The nanobody covered a patch of strands and loops on its target, a transporter from Betaproteobacteria. The strands offered a largely nonpolar, methionine-rich surface, while the bordering loops supplied polar side chains and backbone groups for hydrogen bonding.

Target sequence: MSRLIQTSILFVLLTFSAHAEYAEHAKISVQNAWIRPTVPLQKVTGAFMTITSTTAARLVGMTSPVADHVEIHEMLVENDIMKMRAVPSLPLTADKSLELKPGGYHVMLFGLHQQVKAGDSVPLTLIIEDSNKKRTSVTVKAAAKSATAY

Starting nanobody: QVQLQESGGGLVQAGGSLTLSCAVSGLTSIPDGMGWFRQAPGKEREFVAAINGIGGRTYYTDSVKGRFTISRDNAKNTVFLQMNSLKPEDTAVYYCAAGYNLFDGMLPLKEAYSYWGQGTQVTVSS

Modelled complex:
């Protein structure tokens, strides 16, 4: 009796923990995360991805262990004038994709600790804030690869 | 190994023109981007203009658009900045830069460039 009860309690706790972790990630989906490789003297690079959320939220930051800091930037070009700025956050509209791409919103990694080589897998942690100002983290791996030039 | 040397700076009256040149040596391939930056006393080095190595697309900061033109002569490994209608606020040390493994969104970022010249002074008097 006691062995069967102890096993059932442990099994229930394990299943609850697994559901909680899976449910934490069910609202945010990241697709096609990639990062540009660097040459040895290069201390900055860009990363790109597509983000969807099942609920309204905001992307309020990003981090990576390979860089001193990570920023979200916007690139606008009007009549050959390039305007580029860091943005503090981006809205995630429910069930709509947000594209981070070279000619638009994108991720900039500054103060790279070492060269990013083609074929590397670079962790990026998204910081997501819901409408109640509660924050969660989503970690994805960005594949280091060359992109088609524009 | 890659070395950049600016020339063509000097003193010019407001409304005048100067052409800056950047001689590049030690290249094994055309850089993905080349650019001009400037630094006025007490200020940070700021983006002026850049040219993409593949398509030759050019970009400018707002304050110089229509007055400055960046161009490249690959046969001579030289990048130029034609500066017209110069104003006193254009007074600065001008630096040439070259970089590899960069996309156009990195062209205005000084941190993206691996190679720099020593700079040439441009002084615009009234």
């Amino acid at each position: 009796m006691s062995r069967l009860i102890q096993t059932s309690i442990l099994f229930v706790l394990l299943t609850f923990s697994a559901h909680a972790e899976y449910a934490e990630h069910a609202k945010i989906s990241v697709q096609n995360a990639w990062i540009r490789p660097t040459v040895p003297l290069q201390k900055v690079t860009g990363a790109f991805m597509t983000i969807t959320s099942t609920t309204a939220a905001r992307l309020v930051g990003m981090t990576s262990p390979v860089a001193d800091h990570v920023e979200i930037h916007e690139m606008l070009v009007e009549n050959d004038i390039m305007k580029m700025r860091a943005v503090p956050s981006l809205p995630l509209t429910a069930d709509k994709s947000l594209e981070l791409k070279p000619g638009g919103y994108h991720v900039m990694l500054f103060g790279l600790h070492q060269q990013v080589k083609a074929g590397d897998s670079v962790p990026l942690t998204l910081i997501i804030e819901d409408s109640n100002k509660k924050r969660t983290s989503v970690t994805v791996k960005a594949a280091a690869k060359s992109a088609t030039a524009y | 190994q890659v070395q950049l040397q600016e020339s063509g700076g000097g003193l010019v009256q407001a409304g005048g023109s100067l052409t800056l040149s950047c001689a590049v040596s030690g290249l094994t391939s055309i850089p993905d981007g080349m650019g001009w930056f400037r630094q006025a006393p007490g200020k940070e080095r700021e983006f002026v203009a850049a040219i993409n190595g593949i398509g030759g697309r050019t970009y400018y900061t707002d304050s110089v658009k229509g007055r400055f033109t960046i161009s490249r002569d690959n046969a001579k490994n030289t990048v130029f900045l034609q500066m017209n209608s110069l104003k006193p606020e254009d007074t600065a040390v001008y630096y040439c830069a070259a970089g590899y493994n960069l996309f156009d969104g990195m062209l205005p970022l000084k941190e993206a460039y691996s190679y720099w010249g020593q700079g040439t002074q441009v002084t615009v008097s009234s």

None of these nanobodies was made or assayed, and all structures and effects on binding were computed. Numbering runs sequentially along each chain and follows no antibody scheme.

In the starting model, the binder's CDR3 laid F103 against target R36, G46, F48, P102, H106 and M108. Around CDR2, binder Y59 touched target V77 and M82, while the backbone of binder Y60 paired with target D80 and M82. Each trial was compared with the parent sequence, meaning the best design up to that point.

## Trial 1: Position 114

S114->N left predicted binding essentially unchanged and was not kept. This CDR3 serine had grazed target V39, L41 and Q42. The somewhat larger asparagine rested against V39, apparently to little effect.

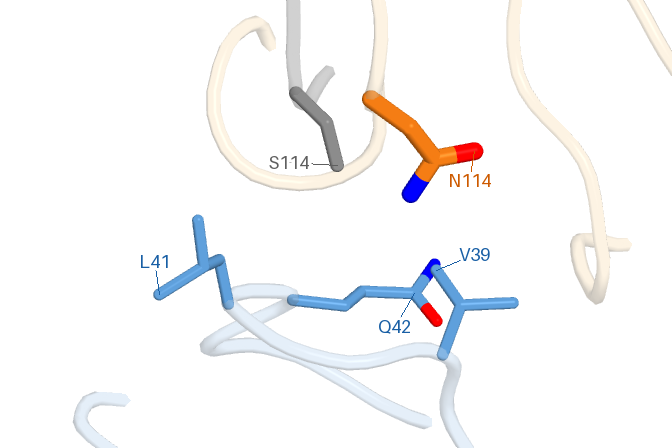
S114->N beside target V39, L41 and Q42, with the old side chain in gray, the new one in orange and target residues in blue. Throughout, dashed lines are the polar contacts of just the one model drawn; the text counts only contacts that most of the models share.

## Trial 2: Position 56

G56->K was favored by the calculation and entered the parent sequence. Neither residue at this CDR2 position made a lasting contact with the target. Elsewhere, binder Y60 gained contact with target D80, and binder D62 left target I81. Lysine's positive charge might have suited the acidic D80, but the contacts did not explain the gain.

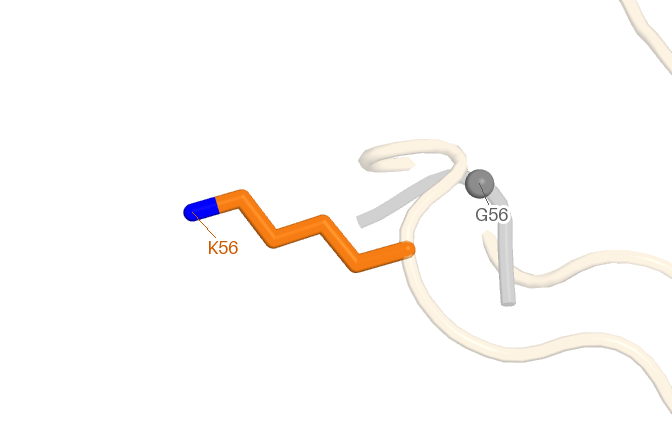
G56->K, with no target residue near enough to be drawn.

## Trial 3: Position 102

With L102->A, the modelled interface deteriorated sharply, so leucine stayed. Both residues hydrogen-bonded to target R36 through the backbone. Binder N101 lost its bond to the backbone of target P37, although binder D32 gained a salt bridge with target R36. The larger side chain may have supported the shape of CDR3.

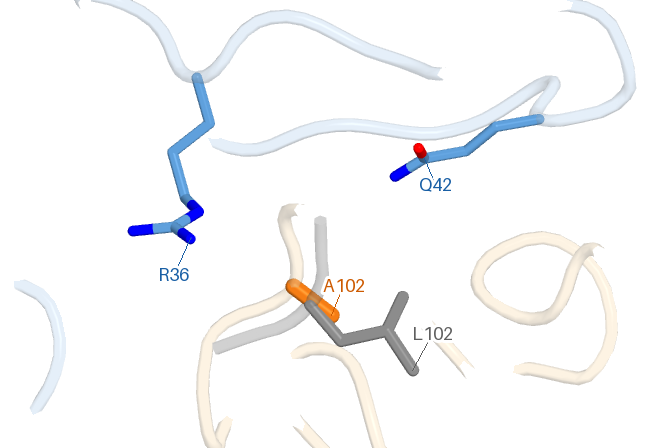
L102->A beside target R36 and Q42.

## Trial 4: Positions 59 and 103

Y59->K/F103->N was predicted to impair binding severely and was discarded. Binder Y59 had lain against target M75, V77 and M82, and binder F103 against the patch around target F48 and M108. The variant could not be placed reliably, leaving its contacts unknown. Charged or polar groups probably suited these surfaces less than aromatic rings did, though the two effects could not be separated.

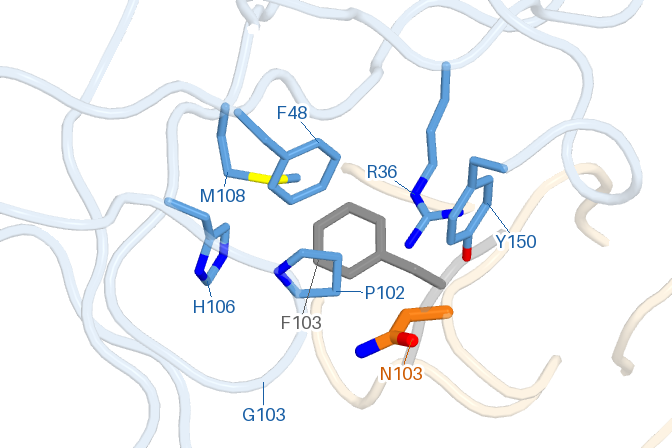
F103->N among target R36, F48, P102, G103, H106, M108 and Y150.

## Trial 5: Positions 102 and 114

After L102->F/S114->G, the modelled interaction got weaker, and the parent sequence was retained. Binder F102 lost leucine's backbone bond to target R36, and binder G114 only brushed target V39 and L41. Binder E111 gained backbone pairing with target K43, but binder Y59 left target M75 and V77, and binder Y60 lost its bond to target D80. Either the bulky ring or the flexible glycine could have unsettled the fit.

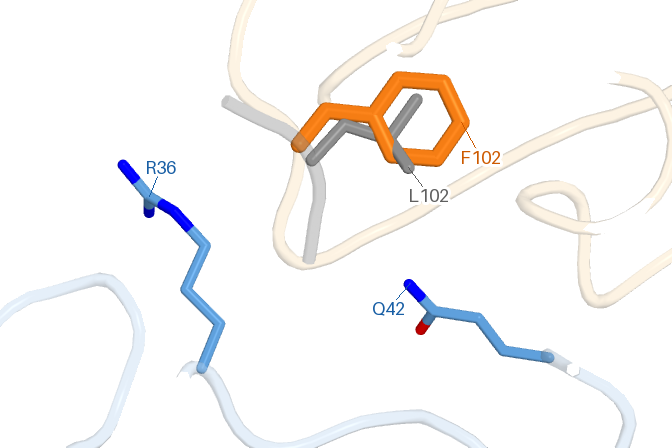
L102->F near target R36 and Q42.

## Trial 6: Positions 100 and 102

Y100->R/L102->M improved predicted binding, and both substitutions were carried forward. Where tyrosine had skimmed target V39 and Q42, binder R100 formed a backbone hydrogen bond to Q42. Binder M102, nonpolar and similar to leucine in size, preserved the bond to target R36.

The CDR2 contacts also rearranged. Binder R57 settled against target V77 and M82, binder Y59 left target M75 and V77, and pairing with target D80 passed from binder Y60 to T58. Neither substitution could be credited alone.

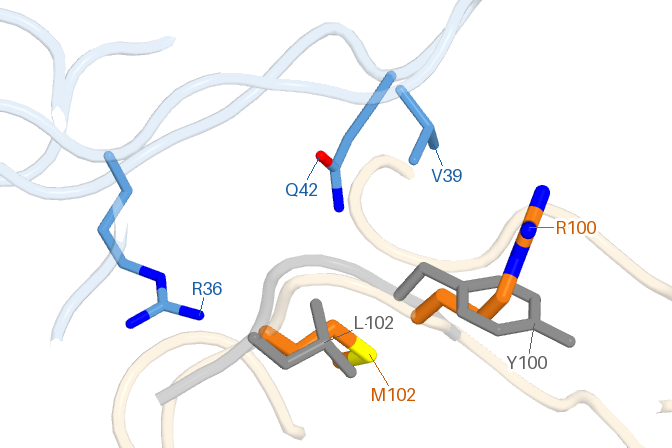
Y100->R/L102->M with target R36, V39 and Q42.

## Trial 7: Positions 57 and 112

R57->K/A112->V was strongly disfavored by the calculation and was dropped. Lysine kept the charge but lost arginine's contacts with target V77 and M82, perhaps because it lacks the flat guanidinium group. In CDR3, valine touched target V44 but gave up alanine's backbone bond to target Q42. Binder R100 also lost its bond to Q42, and binder M106 its contact with V44. Either substitution could have been responsible.

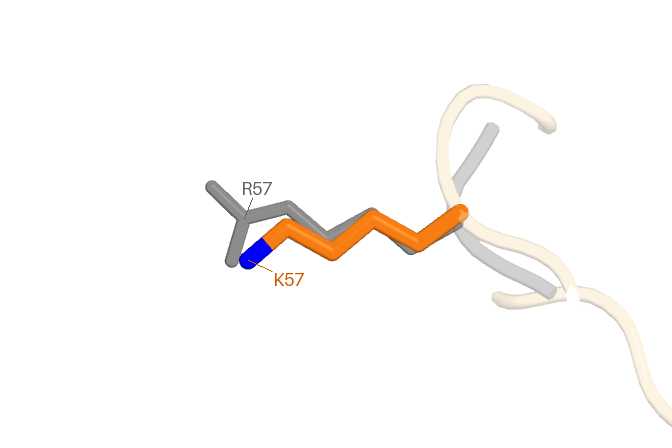
R57->K, with the old binder laid onto the new pose and no target residue close enough to draw.

## Trial 8: Position 58

T58->R made no appreciable difference to predicted binding, so threonine remained. Arginine preserved the backbone pairing with target D80 and M82, and binder Y60 added contact with target I81. Because those bonds used main-chain atoms, they could plausibly survive some changes of side chain.

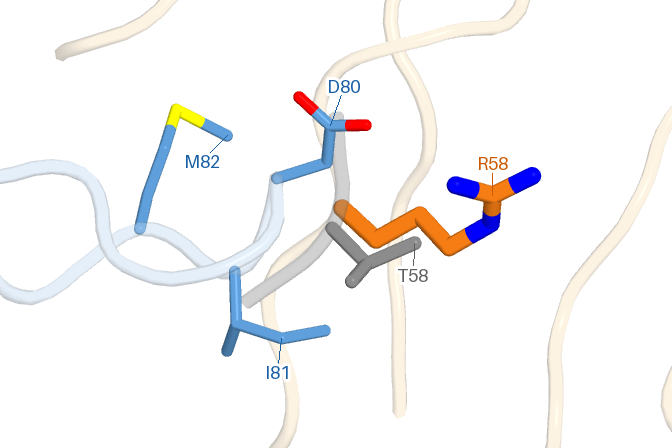
T58->R alongside target D80, I81 and M82.

## Trial 9: Position 58

T58->E reduced predicted binding and was set aside. The backbone pairing disappeared, leaving glutamate in marginal contact with target D80. Binder R57 and D104 lost target M82, and binder Y59 lost target M84, although binder K65 and P108 gained contacts. Since arginine had been tolerated, repulsion from the acidic D80 was a reasonable inference.

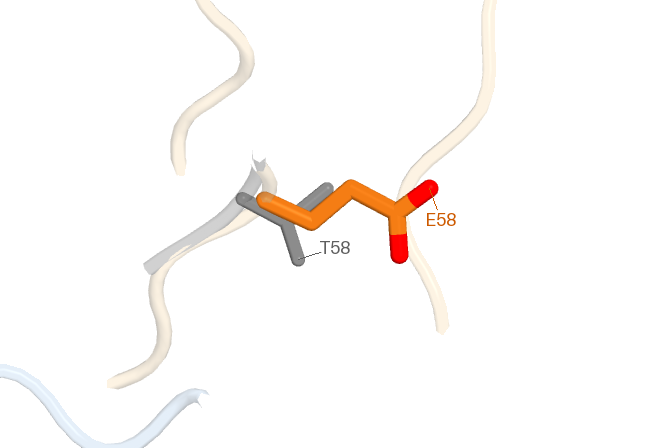
T58->E, with the old binder superimposed on the new pose and no target residue within drawing range.

## Trial 10: Position 59

Y59->H made the modelled interaction much weaker and was not adopted. In the parent sequence, this tyrosine lay along target M82, K83 and M84. No dependable pose emerged for the variant, but its smaller, more polar ring may have covered the methionines poorly.

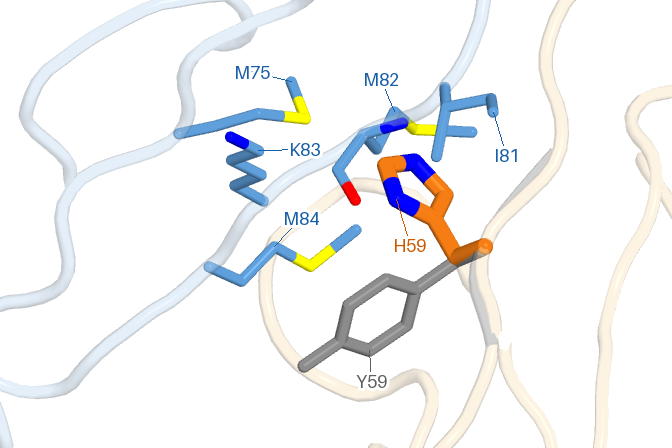
Y59->H, with the variant laid onto the earlier design's pose, near target M75, I81, M82, K83 and M84.

## Trial 11: Position 109

With L109->H, the modelled interface improved, giving a new parent sequence. Both CDR3 side chains contacted target F110, and binder E111 now also leaned against target K43. Histidine may have offered F110 a favorable ring-to-ring interaction that leucine could not.

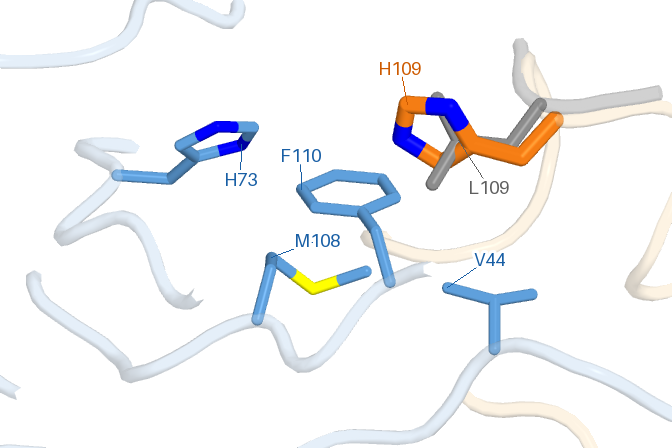
L109->H among target V44, H73, M108 and F110.

## Trial 12: Position 103

F103->G was disfavored by the calculation, and phenylalanine stayed. Removing the ring abolished this position's contacts with target G46, F48, P102, H106 and M108, leaving a faint touch on target R36. Binder N101 also lost its bond to target P37 while reaching target V39. Glycine presumably left the patch uncovered and loosened the loop.

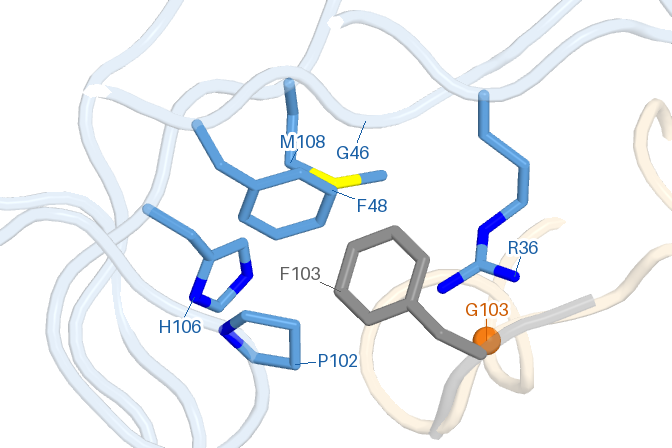
F103->G with target R36, G46, F48, P102, H106 and M108.

## Trial 13: Position 103

F103->L was predicted to impair binding and was not kept. Of the ring's partners, leucine reached only target R36 and F48, and new contacts from binder N101 to target V39 and Q42 did not compensate. Nonpolar character alone seemed insufficient without the breadth of phenylalanine.

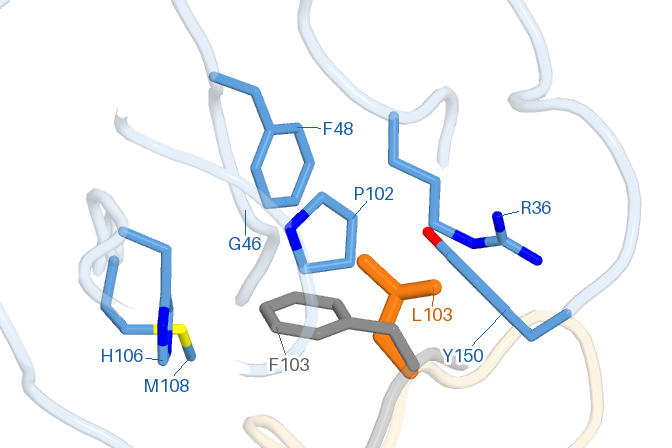
F103->L with target R36, G46, F48, P102, H106, M108 and Y150.

## Trial 14: Position 105

Following G105->F, the modelled interface deteriorated, and glycine was retained. It had made only glancing contacts, whereas the new ring met target R36, G46, F48, H106 and M108. These were already partners of binder F103, which lost G46 and F48, while binder R100 lost its bond to target Q42. The two rings appeared to compete for one site.

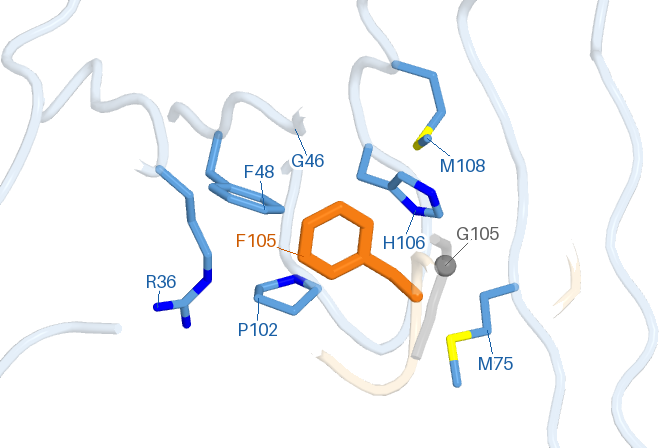
G105->F among target R36, G46, F48, M75, P102, H106 and M108.

## Trial 15: Positions 59 and 104

Y59->H/D104->H greatly reduced predicted binding and was rejected. The nanobody shifted on the target. Binder H59 touched target M82 and bonded to its backbone, but lacked tyrosine's contacts with target K83 and M84. Binder position 104 exchanged target M75 and M82 for Y150. Y59->H alone had been strongly disfavored, so the effect of D104->H remained unclear.

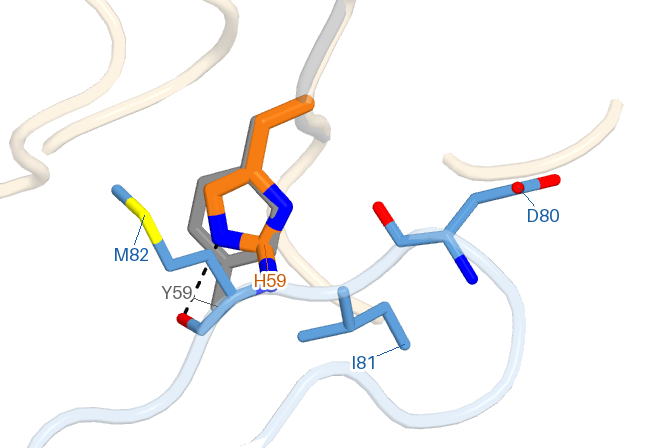
Y59->H, with the old binder laid onto the new pose, beside target D80, I81 and M82.

## The final design

The best design carried G56->K/Y100->R/L102->M/L109->H. Its predicted binding was greatly improved over the start, and its interface was modelled with confidence, with binder K56 now touching target D80.

Final nanobody: QVQLQESGGGLVQAGGSLTLSCAVSGLTSIPDGMGWFRQAPGKEREFVAAINGIGKRTYYTDSVKGRFTISRDNAKNTVFLQMNSLKPEDTAVYYCAAGRNMFDGMLPHKEAYSYWGQGTQVTVSS

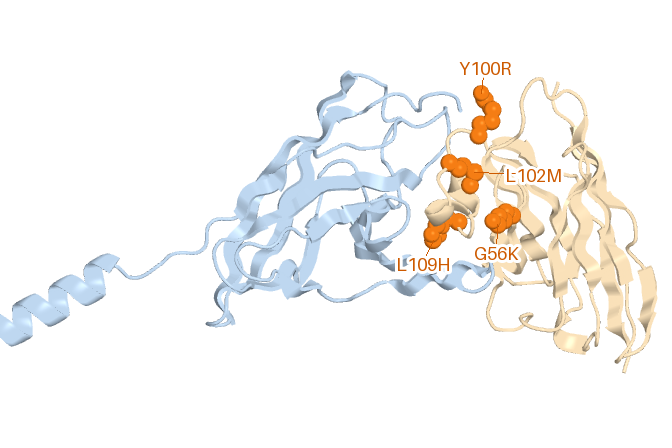
The final complex, with the target in pale blue, the binder in pale orange and side chains that differ from the start as orange spheres.

Against this target, the predictions favored aromatic cover of nonpolar surfaces: binder F103 on the patch around target F48 and M108, binder Y59 along target M82 to M84, and binder H109 against target F110. They also favored backbone hydrogen bonds from binder position 58 to target D80 and M82, and from CDR3 to target R36 and Q42. On the binder, lysine suited position 56, and threonine or arginine suited 58. A medium-sized nonpolar side chain appeared to suit 102, with methionine favored together with R100, while R57 and A112 were best left in place as a pair.

The calculations argued against glutamate at binder position 58, histidine at 59, alanine at 102, smaller side chains at 103, and a competing ring at 105.